# Mutating a minibinder against a sulfocyanin-like protein

The target was a sulfocyanin-like C-terminal domain-containing protein from an Actinomycetes bacterium, and the sequence used may represent just one domain of it.

Target sequence: MRRAACSLLAAALGTAVTASTSFSAPPGRSWLSWNTARRTASLELVAGYNGANNGFNFDGYGRGQLLVRVPLGWRVVVTCRNAASRRHSCAIVRGPQTVVSAFPGATTTSPTLGLRPGQTARFMFKASRAGSYRIACLVPGHEDARMWDVLVVGGVKRPSISERTGF

Starting binder, 71 residues: MDVEALSDEELRRYARKSREFLRKHGISTDGDAYNVARAAYAAPPGEDKDYNDQVDDAYQLDVELKRRARQ

Here is the predicted structure of the unmutated complex.
């Protein structure tokens, strides 16, 4: 039995690779893709994707439960779609309760008014400063309702997306 | 709610009703619309979806009302 497992070392190695993805795997739908040669990460954010956190979510996550990591110096393209009946925005900010983006261009237009239901907007920024940032809706009160998640810049060679539990 | 699609009369009526809603919940409607909406979210009567939806409506209505007043 143990000796038969040794003959499956290739499968066990594949299992080891699978084990590394079990905690970093996207939550059932790919919200993140990237091109290493172009040093570009593409992130889809669907505001109000479902009923999680009373609808105050991106991709079904609020309360800091989505973690996106990108390498320092990479370009990040964000597609923000409002799937809710209320207005929402997408912004990258340094901390709570600011309406100023952490990077030039890192919000939807008029982020305190937000996108109309069904509206999509796209923005791009360079992840030029390492650190931890919020992915937040800047419509007043929505961040207080915990409509925010986490972007980490730096400390990785390739982008990743994962769910944080117990946050 | 699509506040830009409202007639002037509907907008005034809905904005008045939304201010009354905020006052019934102890929220001052004096001052900047952004600050009023944030104050309402920071001290909600509970995690009630209908409450939050009405605060959102109140904000959007007030901003649109003031936008038209500048035209």

All structures and effects on binding described here were computed, and none has been tested by experiment.

The site lay mostly in target loops. It offered nonpolar surface at F56, V99, L113 and P140, positive charges at R86, R87 and R116, and a helical stretch carrying H142 and D144.

From the starting binder's helix 2, Y34 and A37 rested against target P140, R38 reached target Q97 and D144, and Y41 lay against target F56, G141 and H142. From helix 3, D53 paired with target R86, D56 hydrogen-bonded to target H142, and Y59, Q60 and V63 gathered around target L113. The binder's loop residue E4 formed salt bridges with target R87 and R116.

Each mutant was made from the running best, initially the starting binder, and compared with it. All mutations were in the binder.

## Mutant 1: D32P and A42R

The predicted result of D32P and A42R was a gain in affinity. Neither loop position 32 nor position 42 in helix 2 held a steady contact with the target, before or after. Elsewhere, binder R38 traded its contacts with target Q97 for a hydrogen bond to the target's P96 backbone, and binder Y59 lost its bond to the target's T112 backbone.

Proline restricts backbone motion and may have steadied the approach to helix 2, although its effect could not be separated from that of A42R. This mutant became the running best.

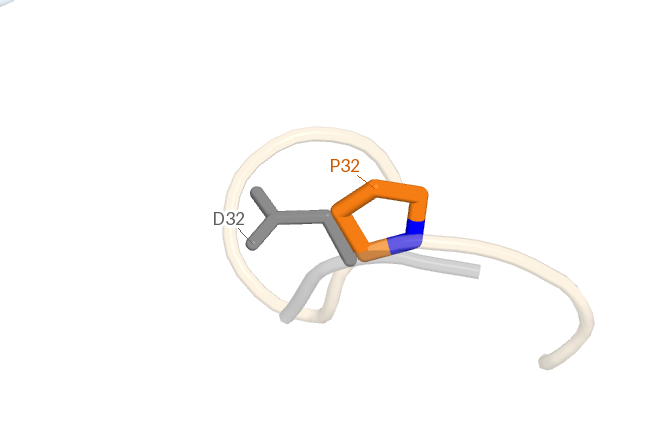
D32P, with the old binder laid onto the new pose and the old side chain gray and the new one orange; target residues, blue in these close-ups, are too distant to appear. Only one of the repeated predictions is pictured each time, with dashes for its possible hydrogen bonds; some don't hold up in repeat predictions, and the text doesn't count them.

## Mutant 2: R38P and Q60W

Predicted binding under R38P and Q60W was severely impaired. Binder R38 had bonded to the target's P96 backbone, leaned on P140 and formed a salt bridge with D144, while binder Q60 had lain against target R87 and L113. The mutant could not be placed reliably on the target. Proline removes the charge and tends to disrupt a helix, and tryptophan may have been too bulky for position 60. Both mutations were discarded.

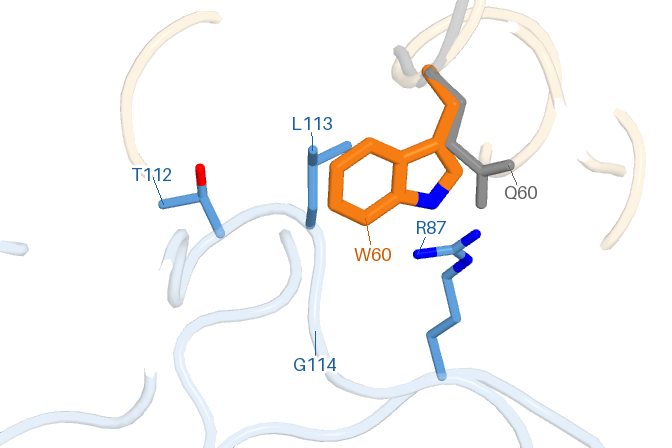
Q60W overlaid on the earlier pose, with target R87, T112, L113 and G114.

## Mutant 3: D62E and K66A

The model indicated that D62E and K66A strengthened the interface. Both positions lay in helix 3, and neither the old nor the new side chains engaged the target steadily, so contacts did not explain the gain. Glutamate generally suits a helix better than aspartate, and alanine is an excellent helix former, which suggests a better-organized helix 3. The pair was carried forward in the new running best.

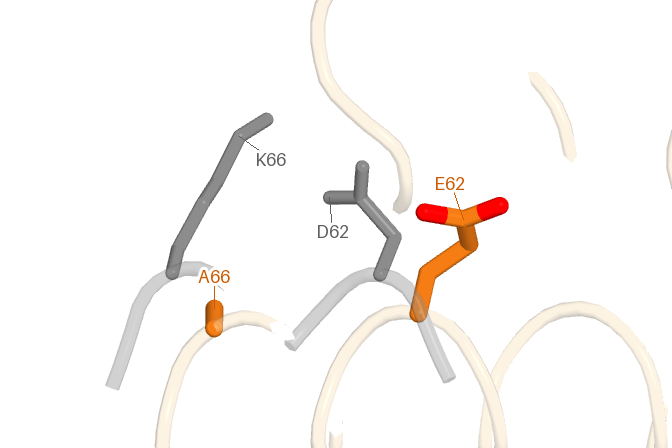
D62E and K66A, with no target residue near enough to be drawn.

## Mutant 4: D2N and R38H

The D2N and R38H mutant was expected to be far less able to bind. Binder D2, in the N-terminal loop, had only grazed target R116, whereas R38 had made substantial contacts with target P96, P140 and D144. No dependable binding arrangement emerged. Histidine is shorter than arginine and mostly uncharged at neutral pH, making a lost salt bridge to D144 the likelier cause. Neither mutation was kept.

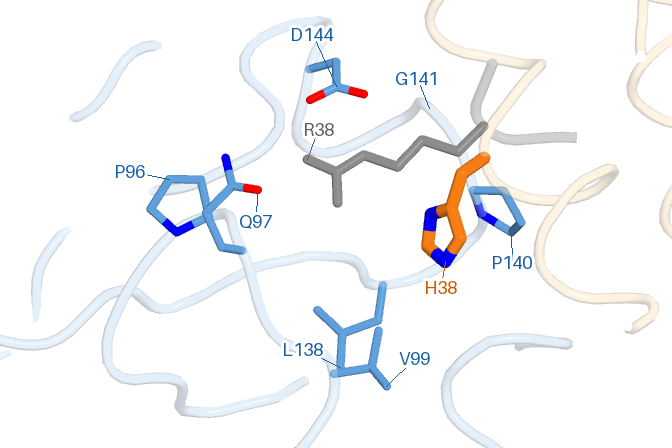
R38H overlaid on the earlier pose, near target P96, Q97, P140 and D144.

## Mutant 5: Y41F and V63I

The estimate for Y41F and V63I was no real difference in affinity. Phenylalanine retained the tyrosine's packing against target F56, G141 and H142 but lacked the hydroxyl that had bonded to target R86. In helix 3, isoleucine did not maintain the valine's contact with target L113, while binder E4 gained a salt bridge to target R87. The ring at position 41 thus appeared to matter more than its hydroxyl. The running best was unchanged.

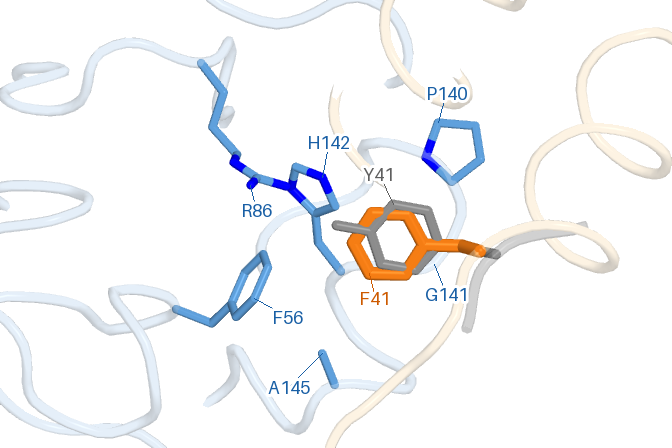
Y41F among target F56, R86, G141 and H142.

## Mutant 6: E4K and R38E

With E4K and R38E, computed binding fell sharply. Both mutations reversed a charge in a salt bridge: binder E4 had paired with target R116, and binder R38 with target D144. The mutant had no convincing position on the target. Like charges would have faced each other in both places, so either reversal could have contributed. The pair was set aside.

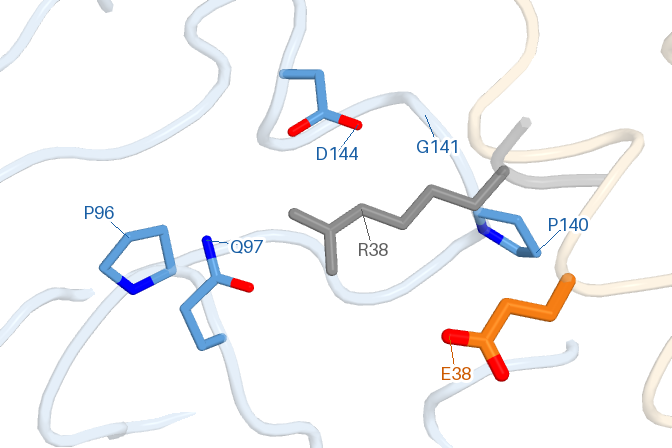
R38E overlaid on the earlier pose, near target P96, P140 and D144.

## Mutant 7: E4M and A37E

According to the model, E4M and A37E greatly weakened the interface. Methionine could not replace the glutamate's salt bridge to target R116, and binder A37 had sat directly against target P140. The modeled placement became unreliable. A longer, charged side chain at position 37 plausibly crowded the nonpolar proline ring and approached the negative charge of target D144, although A37E was not tested alone. Both mutations were dropped.

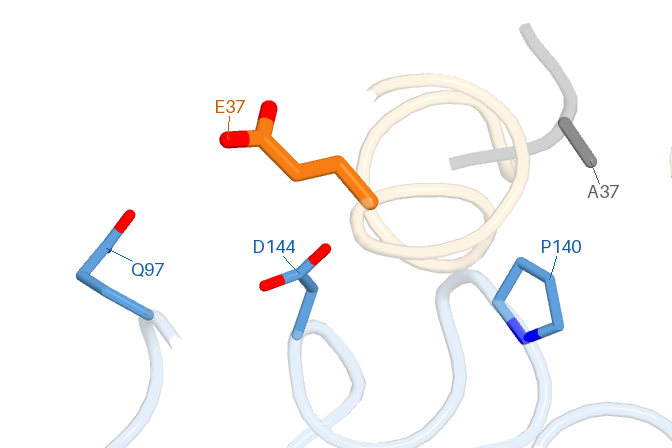
A37E overlaid on the earlier pose, with target Q97, P140 and D144.

## Mutant 8: D56R and Y59H

D56R and Y59H were predicted to leave the binder much less able to bind. In the running best, D56 formed a salt bridge with target R86, and Y59 hydrogen-bonded to target T112 while covering T112 and P140. No trustworthy complex was obtained for the mutant. Arginine at position 56 would probably repel R86, and histidine offers a smaller, more polar ring than tyrosine. These helix 3 mutations were not retained.

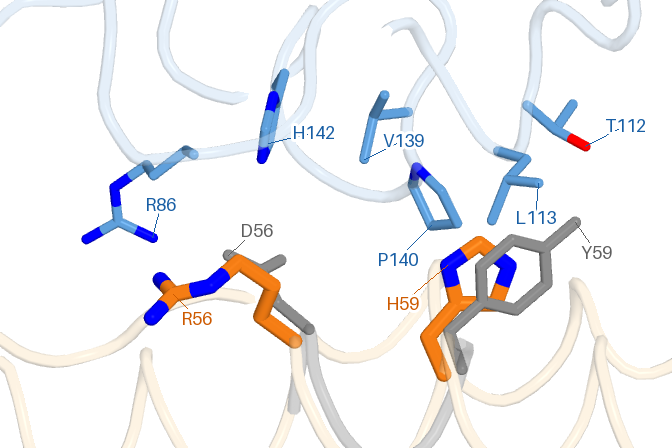
Y59H and D56R overlaid on the earlier pose, near target R86, T112, P140 and H142.

## Mutant 9: E4R and N52S

The likely consequence of E4R and N52S, as modeled, was a large loss of affinity. Binder E4 had paired with target R116, and N52 in helix 3 had just brushed target R86. Neither replacement made a steady contact. A positive charge near the target's arginines may have been unfavorable, but an effect of N52S could not be excluded, and these small contact changes hardly accounted for so large a loss. The running best stood.

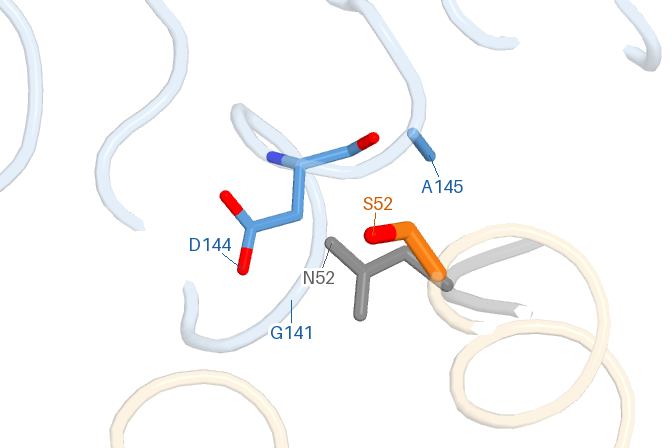
N52S, with the old binder laid onto the new pose, near target G141, D144 and A145.

## Mutant 10: Y41V and D56E

Binding under Y41V and D56E was computed to be badly impaired. Binder Y41 had spread across target F56, G141 and H142, and both it and D56 had engaged target R86. The mutant found no well-defined placement. Unlike the phenylalanine of mutant 5, valine could not supply a broad, flat surface. Glutamate kept the charge at position 56, but its extra length may have disturbed the salt bridge. Neither mutation was adopted.

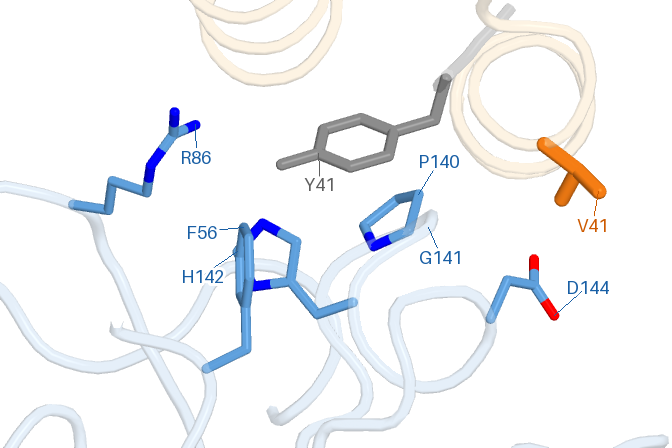
Y41V overlaid on the earlier pose, with target F56, R86, G141 and H142.

## Mutant 11: Y34V and R38M

The model had Y34V and R38M weakening the interface substantially. Binder Y34 had covered target V99, T112 and P140, one helical turn from R38. How the mutant would sit on the target was left uncertain. Valine has much less reach than tyrosine. Methionine keeps some of arginine's long nonpolar stem, but presumably could not replace its bonds to target P96 and D144. The pair was discarded.

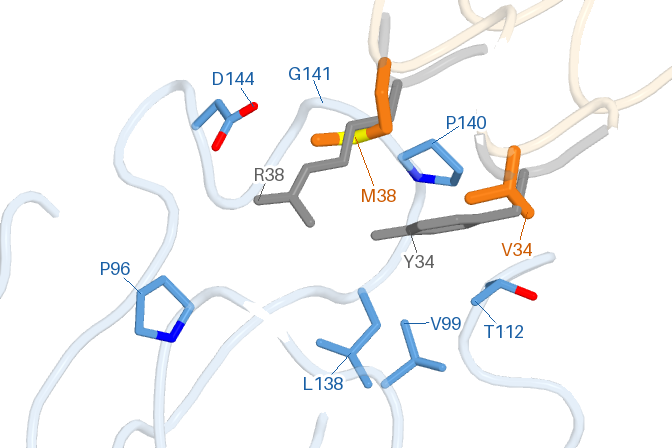
R38M and Y34V, near target P96, V99, T112, P140 and D144.

## Mutant 12: D2S and Q60D

The D2S and Q60D mutant was predicted to bind far less well. Binder D2 had made only glancing contact with target R116, while Q60 had rested against target R87. No credible arrangement was found for the mutant. An acid beside an arginine might seem attractive, but aspartate is shorter than glutamine, is a poorer helix former and lacks its hydrogen-bond-donating amide. Loss of the charge at position 2 may also have mattered. Neither change was kept.

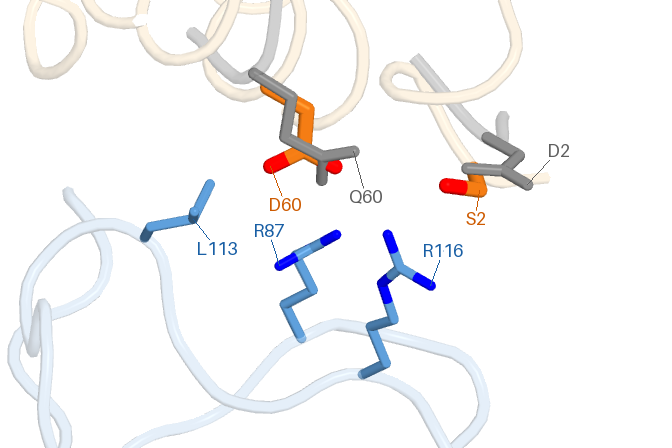
Q60D and D2S overlaid on the earlier pose, with target R87, L113 and R116.

## Mutant 13: R38N and Y59N

For R38N and Y59N, the forecast was a steep drop in affinity. Binder R38 and Y59 had both contacted target P140, from different helices, while bonding to target D144 and T112, respectively. The model could not settle on a complex with any assurance. Asparagine can form hydrogen bonds, but it probably lacked the length and surface to fill either role. The running best remained in place.

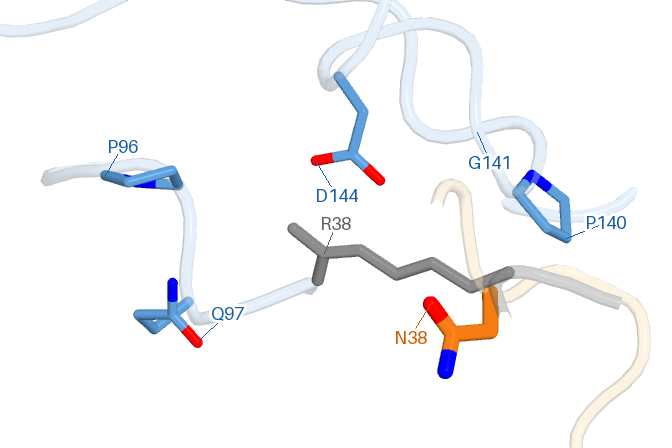
R38N overlaid on the earlier pose, near target P96, Q97, P140 and D144.

## Mutant 14: Y41A and Y59W

Modeled binding with Y41A and Y59W was greatly reduced. Alanine removed the ring that had met target F56, G141 and H142, and tryptophan enlarged the one that had met target T112 and P140. The resulting placement was doubtful. Because loss of the ring at position 41 might alone have sufficed, this mutant did not show whether position 59 could accept tryptophan. Both mutations were set aside.

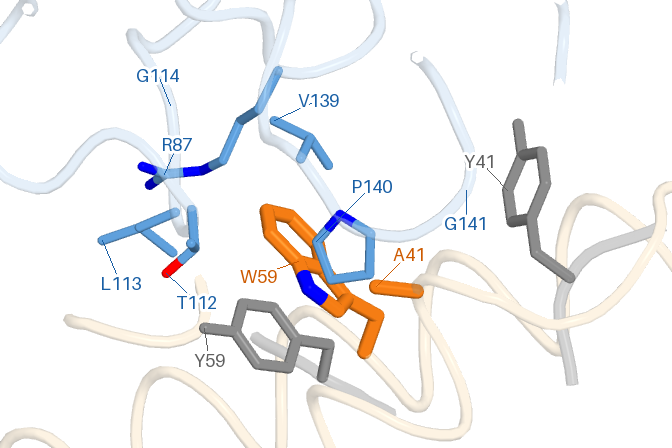
Y41A and Y59W overlaid on the earlier pose, near target T112, L113, P140 and G141.

## Mutant 15: E4D and Y41Q

The calculations indicated that E4D and Y41Q severely weakened the interface. Aspartate preserved the charge that had paired with target R116, though on a shorter side chain. Glutamine replaced the ring lying against target F56, G141 and H142 with a flexible polar group. The mutant lacked a reliable binding mode, most plausibly because that aromatic packing was gone. It was not carried forward.

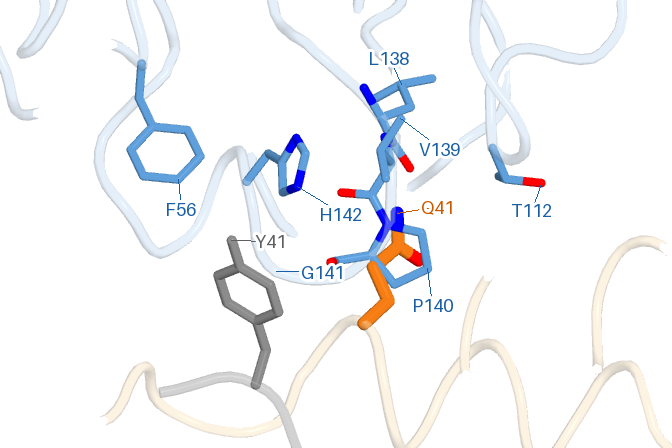
Y41Q overlaid on the earlier pose, with target F56, P140, G141 and H142.

## Mutant 16: K24Q and Q60E

K24Q and Q60E were expected to make the binder much less capable of binding. K24, in helix 1, had no steady contact with the target, whereas Q60 had lain against target R87. The mutant could not be positioned with confidence. Glutamate nearly matches glutamine in shape, so the result suggested a need for the neutral amide, which in the starting binder had bonded to the target's L113 backbone. An indirect effect of K24Q remained possible. Both were dropped.

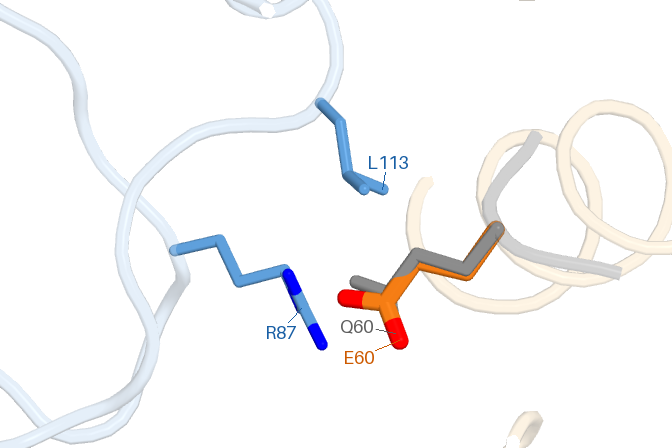
Q60E overlaid on the earlier pose, beside target R87 and L113.

## Mutant 17: Y41F and Q54L

The prediction for Y41F and Q54L was essentially unchanged affinity. Phenylalanine again kept the contacts with target F56, G141 and H142 while giving up the hydrogen bond to target R86. Position 54 in helix 3 made no steady contact as either glutamine or leucine. Agreement with mutant 5 supported the inference that the hydroxyl at position 41 was dispensable. The running best was retained.

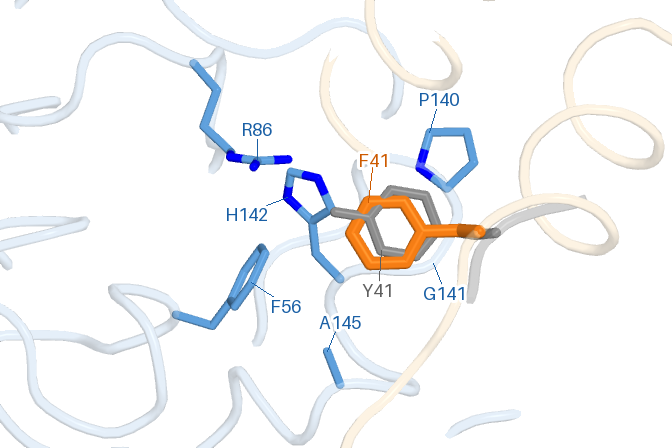
Y41F with target F56, R86, P140, G141 and H142.

## Mutant 18: A5K and P44N

Predicted binding under A5K and P44N was improved. Both positions lay in binder loops and had no steady contact with the target in either form. Elsewhere, binder Q60 gained a hydrogen bond to the target's L113 backbone. Altered loop geometry may have let the helices seat better, but neither mutation could be credited individually. This mutant became the running best.

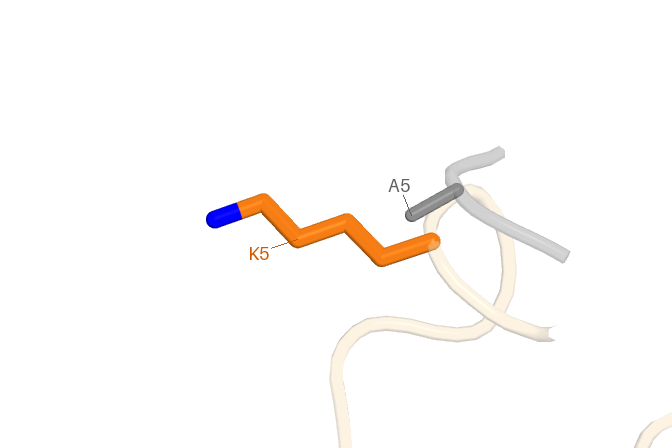
A5K, with no target residue close enough to be shown.

## Mutant 19: E4L and Y34R

In the model, E4L and Y34R left the interface about as strong as before. Leucine gave up the salt bridge to target R116. Arginine at position 34 kept contact with target P140 but lost the tyrosine's contacts with target V99 and T112. Meanwhile, binder R42 came to rest against target D144 and binder V63 against target L113, perhaps in compensation.

Neither E4 nor Y34 was therefore indispensable in this setting, which suggested that earlier losses involving them owed something to the particular replacement or its partner mutation. The running best did not change.

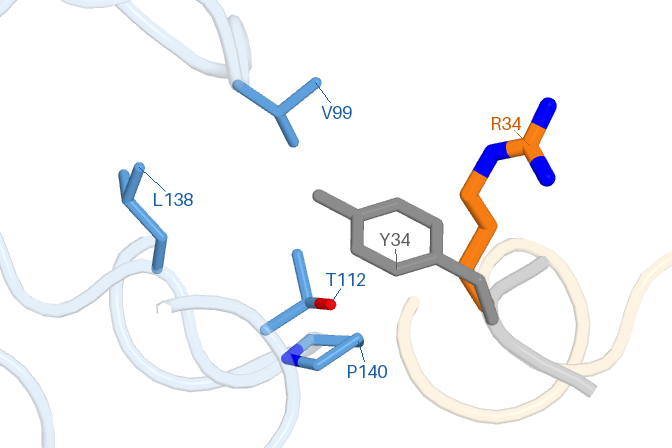
Y34R near target V99, T112, L138 and P140.

## The final design

The best design overall was mutant 18, which carried A5K, D32P, A42R, P44N, D62E and K66A.

Final sequence: MDVEKLSDEELRRYARKSREFLRKHGISTDGPAYNVARAAYRANPGEDKDYNDQVDDAYQLEVELARRARQ

It was predicted to bind far better than the starting binder, and its interface was modeled with confidence. None of the retained mutations contacted the target steadily, so their benefit was presumably indirect. In the final model, binder D2 joined E4 in pairing with target R116, the backbone of binder G46 bonded to target N54, and binder Y41 also reached target A145.

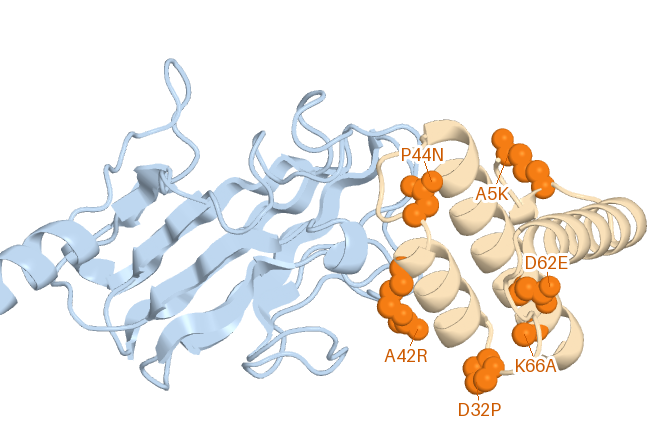
The whole final complex, with the target pale blue, the binder pale orange and the side chains that differ from the start as orange spheres.

## What this target wants from a binder

The predictions favor an interface carried by helices 2 and 3, although the paired mutations leave individual contributions uncertain. On helix 2, they favor arginine at position 38 to reach target D144 and the P96–Q97 loop, an aromatic ring at 41 against target F56, G141 and H142, and a small side chain at 37 against target P140. Position 34 appears to need enough length to reach P140, with tyrosine or arginine serving.

On helix 3, the models favor aspartates at 53 and 56 facing target R86, tyrosine at 59 beside target T112 and P140, and glutamine at 60 between target R87 and the L113 backbone. An acid at position 4 complements target R116 but appears optional.

The predictions argue against replacing R38 or Y59, removing the ring at 41, placing an acid at 37 or 60, or turning positive charges toward the target's arginines. They favor preserving these contacts and seeking gains in the loops and helical positions that support them.